User: The target is an SGNH hydrolase-type esterase domain-containing protein from a Microscillaceae bacterium.

Target sequence: MSVLVVGVSDMSYNTGNGYASYPNIEKIRNAQRKAAFRAGCAFWDLYEAMGGANSMPSWVFAKPVALASRDFTHFTAPGAQLVSEMLYNAILTEYDEYNALFN

Starting binder: QPLLDLLVDALASPDDAPPASAASDDPDDPDNLVASAIIIDLKRNGGKIRIVRSAGKSEEDVEEATEEKIAAFRAQ

Advisor: All the structures and binding outcomes here come from computation, not measurement.

User: What do the binder substitutions Gln1Leu, Leu3Tyr, Leu33Gln and Arg74Leu do?

Advisor: Predicted affinity falls, so the starting design stays. Leu3, in the first helix, lies against target Tyr88, Ile91 and Tyr98, whereas Tyr3 finds no lasting partner. Gln33 loses target Ile28, and Leu74 cannot hydrogen-bond to the backbone of target Ala39 as arginine does. Leu1 rests on target Tyr88, but the pose shifts. Lost hydrophobic contact may be the cost.

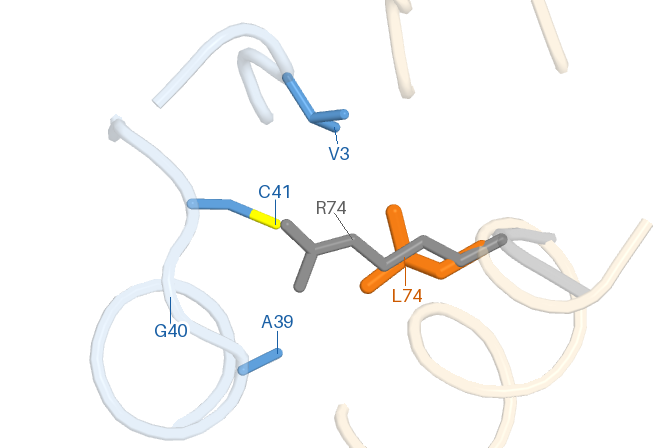
Arg74Leu near target Val3 and Ala39, with the old side chain gray, the new one orange and target residues blue. In every panel, a dashed line is a polar contact in that particular model; only those that persist from model to model count as bonds in the text.

User: What about Leu7Met with Leu42Ile?

Advisor: This mutant ranks worse than the start. Met7 still meets target Ser84, Leu87 and Tyr88, but its backbone hydrogen bond to Ser84 goes. Ile42, in a loop, keeps target Ile91 and loses Tyr95. Both side chains remain hydrophobic, so shape probably matters.

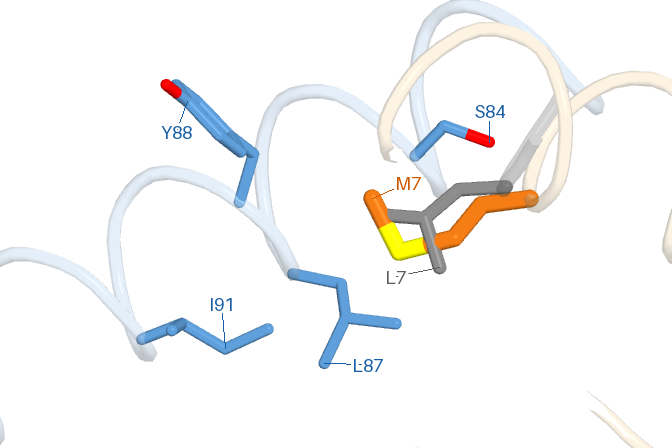
Leu7Met beside target Ser84, Leu87 and Tyr88.

User: And Gln1Asp with Arg74Leu?

Advisor: Predicted affinity is about unchanged, and neither is kept. Asp1 hydrogen-bonds to target Tyr88, which glutamine only grazes. Leu74, in the last helix, gives up the bond to target Ala39 but touches Met1 as well as Val3. Gains and losses may cancel.

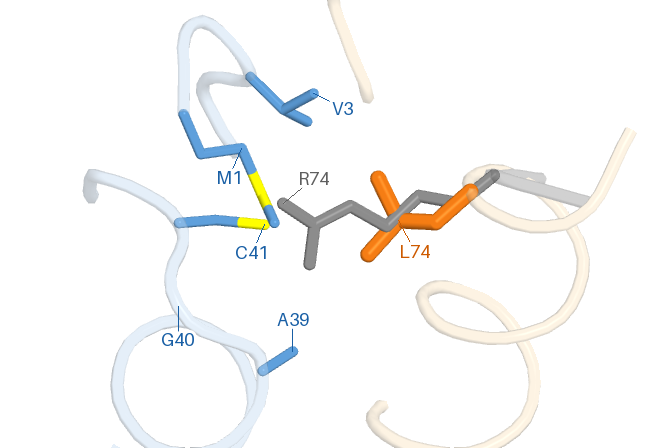
Arg74Leu among target Met1, Val3 and Ala39.

User: How do Ile39Val and Gly46Pro fare?

Advisor: They are expected to enhance affinity, and this becomes the best design so far. Strand residue 39 only brushes target Val3 and Leu4 either way, and loop residue 46 has no steady partner, so their contacts don't explain it. Elsewhere, binder Leu42 gains target Leu4 and binder Phe73 gains Val3. Proline might help by stiffening the loop.

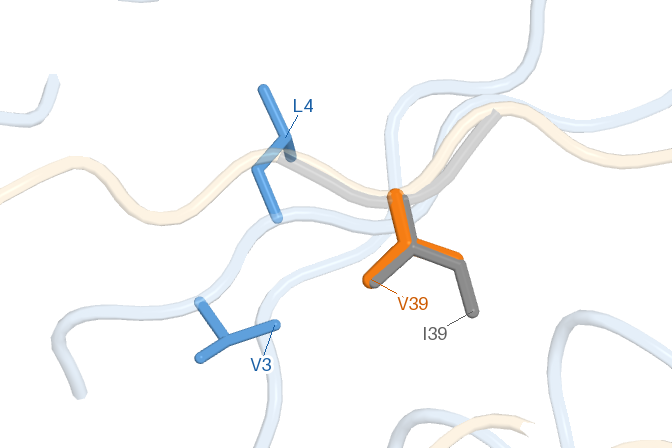
Ile39Val next to target Val3 and Leu4.

User: What happens with Leu3Lys and Leu33Ala?

Advisor: Predicted affinity falls sharply, and both are dropped. Lys3 abandons target Tyr88 and Ile91, a patch that seems ill suited to a charge, and binder Leu7 loses Ser84 and Tyr88. On the strand, the short Ala33 hardly reaches target Asn24, which leucine contacts. Either substitution could be responsible.

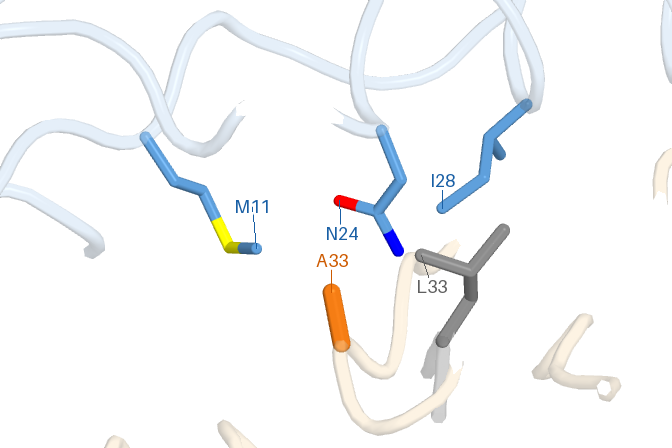
Leu33Ala near target Met11, Asn24 and Ile28, with the old binder laid onto the new pose.

User: And Leu3Met with Ile38Val?

Advisor: The mutant ranks about level with the best design so far, which stays. Met3 trades target Tyr88 and Ile91 for Tyr98. Val38 preserves both the backbone pairing and the side-chain contact with target Val6. These conservative hydrophobic swaps appear tolerated.

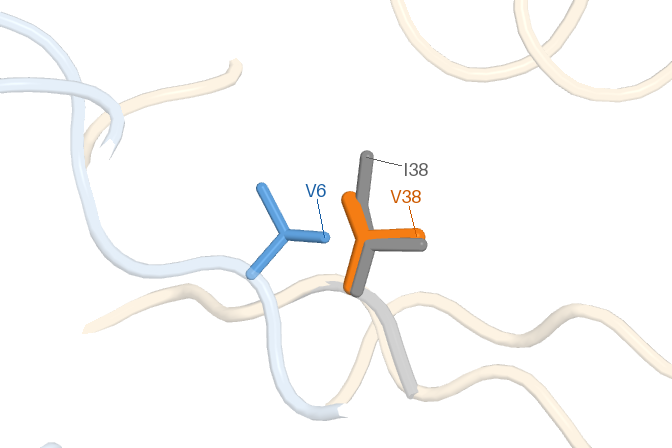
Ile38Val against target Val6.

User: What do Ala35Val and Ile40Met do?

Advisor: They are predicted to diminish binding greatly and are discarded. Both sit on the binder's first strand. Val35 adds target Val8 to its contact with Ile28. Met40 keeps the backbone pairing with target Leu4, but its side chain moves from Leu4 to Ile91. Both helices that flank the strand lose contacts, suggesting that the new shapes disturb the fit.

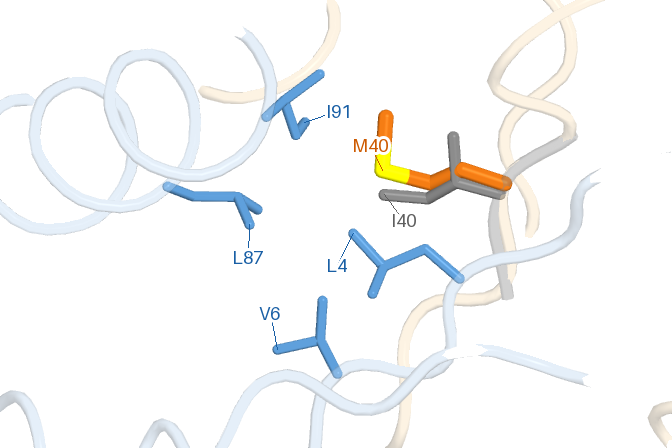
Ile40Met among target Leu4, Val6, Leu87 and Ile91.

User: How about Asp16Phe and Arg74Lys?

Advisor: Predicted affinity rises, and both are carried forward. Loop residue Asp16 has no steady partner, while Phe16 settles against target Leu46, and binder Pro14 and Ala17 engage target His74. Lys74 reproduces arginine's contacts with target Val3 and Ala39. The newly anchored loop is the likelier cause, though nothing isolates it.

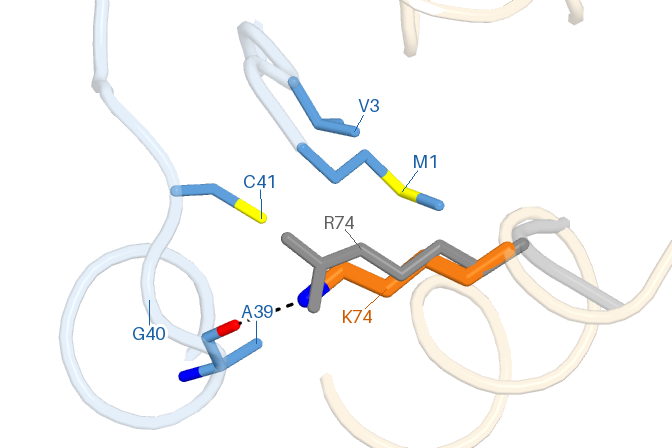
Arg74Lys beside target Val3 and Ala39.

User: What about Leu3Gln, Ala37Ser, Val39Leu and Glu67Tyr?

Advisor: This mutant ranks worse and is set aside. Ser37 gains a hydrogen bond to target Gln32, and Leu39 reaches target Val5. Tyr67 lies against target Arg38 and Ala39, with binder Glu64 taking over the salt bridge to Arg38. Gln3 loses target Tyr88 and Tyr98, and binder Leu4 and Leu7 lose contacts too. Loosening of the first helix is a plausible cause.

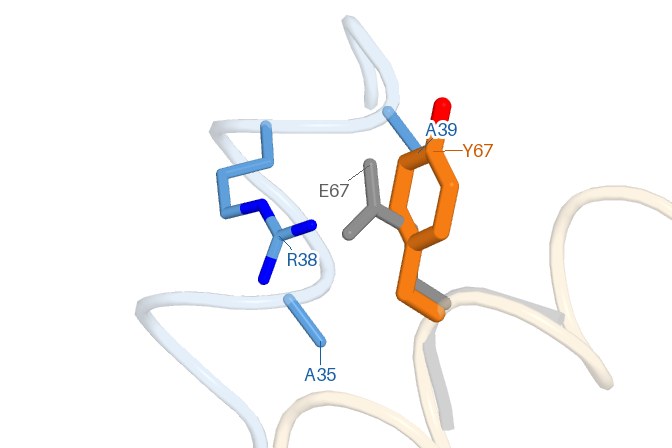
Glu67Tyr near target Ala35, Arg38 and Ala39.

User: And Val8Ala with Glu67Ala?

Advisor: Predicted affinity holds roughly steady, so the best design so far remains. Ala8, in the first helix, largely withdraws from target Gln81 and Ser84. Ala67 cannot form a salt bridge with target Arg38, but binder Glu64 steps in, which may cushion the loss.

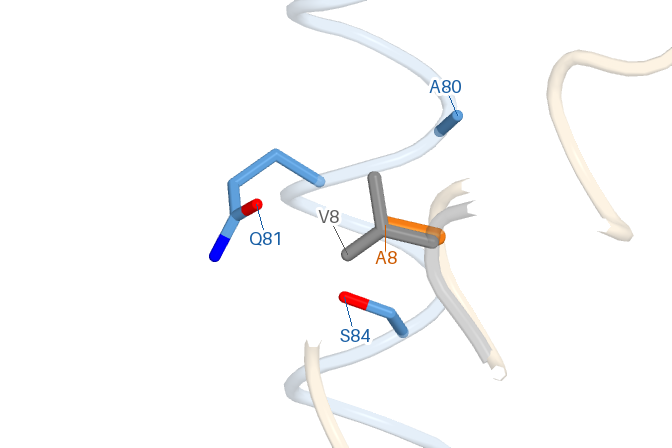
Val8Ala facing target Ala80, Gln81 and Ser84.

User: What comes of Leu11Phe and Ile38Pro?

Advisor: The mutant ranks far worse and is dropped. No reliable binding position emerges, so its contacts are unknown. Leu11 fits against target Ala80, Val83 and Ser84, where a ring may be too bulky. Ile38 pairs with the backbone of target Val6, and proline, lacking an amide hydrogen, would be expected to disrupt that pairing.

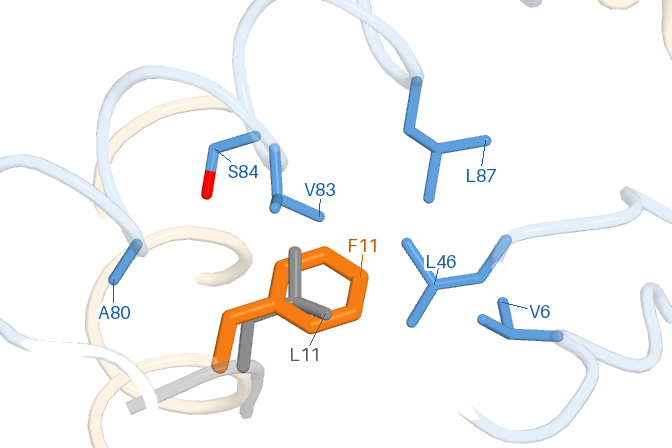
Leu11Phe near target Ala80, Val83 and Ser84.

User: What if Val8Ala and Glu67Ala come with Lys43Arg and Ala55Val?

Advisor: The ranking is essentially unchanged, and none is kept. Ala8 again loosens its contacts, and binder Glu64 again covers target Arg38. Loop residue 43 exchanges a salt bridge to target Glu97 for contact with Ser2, so that bridge looks dispensable. Residue 55, on the second strand, has no steady target contact in either form.

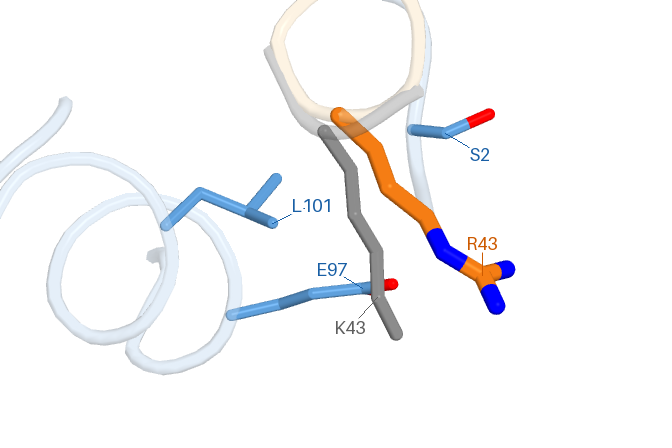
Lys43Arg near target Ser2, Glu97 and Leu101.

User: How do Ala17Val and Ile40Ala do?

Advisor: They are expected to reduce affinity severely, and neither is retained. The binder cannot be placed with confidence. In the best design so far, Ala17 touches target His74 and Ile40 rests against target Leu4. Alanine at 40 could leave a hydrophobic cavity, although valine might also crowd the loop.

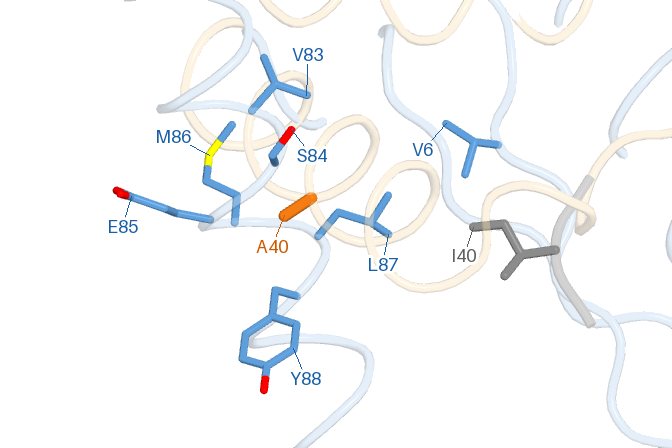
Ile40Ala near target Val6 and Leu87, with the mutant laid onto the earlier design's pose.

User: What about Asp25Gly, Lys43Arg, Val62Leu and Ala71Lys?

Advisor: These are predicted to boost binding, and all join the best design so far. In the last helix, Leu62 reaches target Ile28 as well as Ala31, and Lys71 finds target Ala39, which alanine does not. Arg43 swaps target Glu97 for Ser2 and Val3. Gly25 only skims target Asn24, but binder Ala22 and Ala23 now hydrogen-bond to that residue, while the contacts with target His74 go. Glycine's flexibility may allow this rearrangement, but no single substitution can be credited.

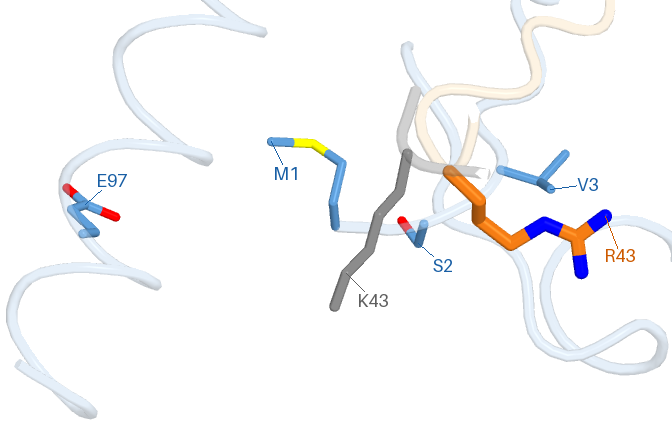
Lys43Arg near target Ser2, Val3 and Glu97.

User: And Ile40Val with Ile70Trp?

Advisor: Predicted affinity falls, so both are left out. Val40 keeps the backbone pairing with target Leu4 but loses the side-chain contact. Trp70, in the last helix, keeps target Val5 and Ala35 and trades Ala39 for Gln32 and Ala36, while binder Leu7 loses Ser84 and Tyr88. Valine may underfill its site, or tryptophan may overfill its own.

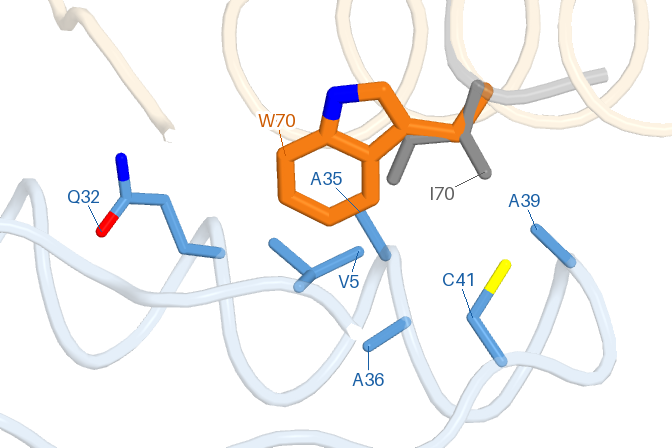
Ile70Trp among target Val5, Gln32, Ala35 and Ala36.

User: What do Ala37Ser and Glu67Val do?

Advisor: The mutant ranks about the same and is not adopted. Ser37 again hydrogen-bonds to target Gln32, with no evident net benefit. Val67 stays against target Ala35 and Arg38, and binder Glu64 supplies the salt bridge.

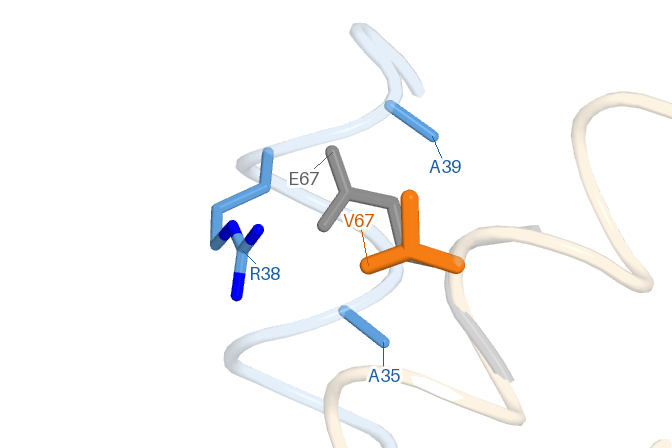
Glu67Val beside target Ala35, Arg38 and Ala39.

User: Which design is best overall?

Advisor: The one carrying Asp16Phe, Asp25Gly, Ile39Val, Lys43Arg, Gly46Pro, Val62Leu, Ala71Lys and Arg74Lys. It ranks far better than the start, and its interface is predicted with confidence.

Final binder: QPLLDLLVDALASPDFAPPASAASGDPDDPDNLVASAIVIDLRRNPGKIRIVRSAGKSEEDLEEATEEKIKAFKAQ

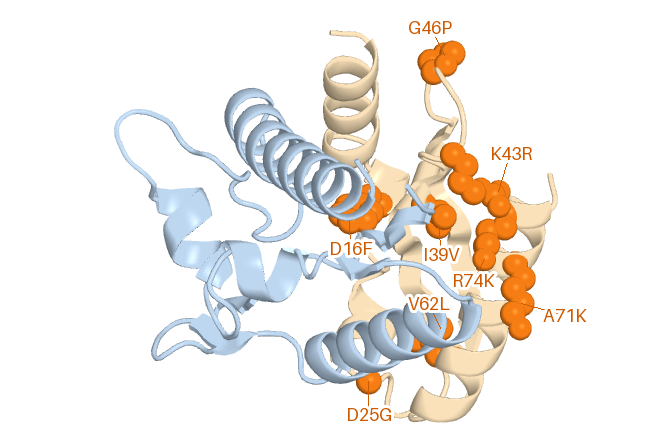
The final complex, with the target pale blue, the binder pale orange and side chains that differ from the start as orange spheres.

User: What does this target want from a binder?

Advisor: The predictions favor a strand that pairs, through binder residues 38, 40 and 42, with the backbone of target Val6, Leu4 and Ser2. Isoleucine or valine suits 38, and leucine suits 42. Isoleucine looks best at 40, where every replacement ranks worse, though each comes with another substitution.

On one side, they favor leucines at binder positions 3, 4, 7 and 11 along the target helix bearing Ser84 and Tyr88, with methionine tolerated at 3. On the other, they favor aliphatic Leu62 and Ile70 near target Ile28 and Ala35, lysines at 71 and 74 by target Ala39, and a carboxylate near target Arg38, which need not come from position 67. Binder Phe16 against target Leu46 and backbone bonds to target Asn24 also accompany predicted gains.

With the caveat that substitutions come in groups, the predictions argue against polar or charged residues at binder positions 3 and 33, trimming Leu33 to alanine, proline in the paired strand, and bulky rings at 11 or 70.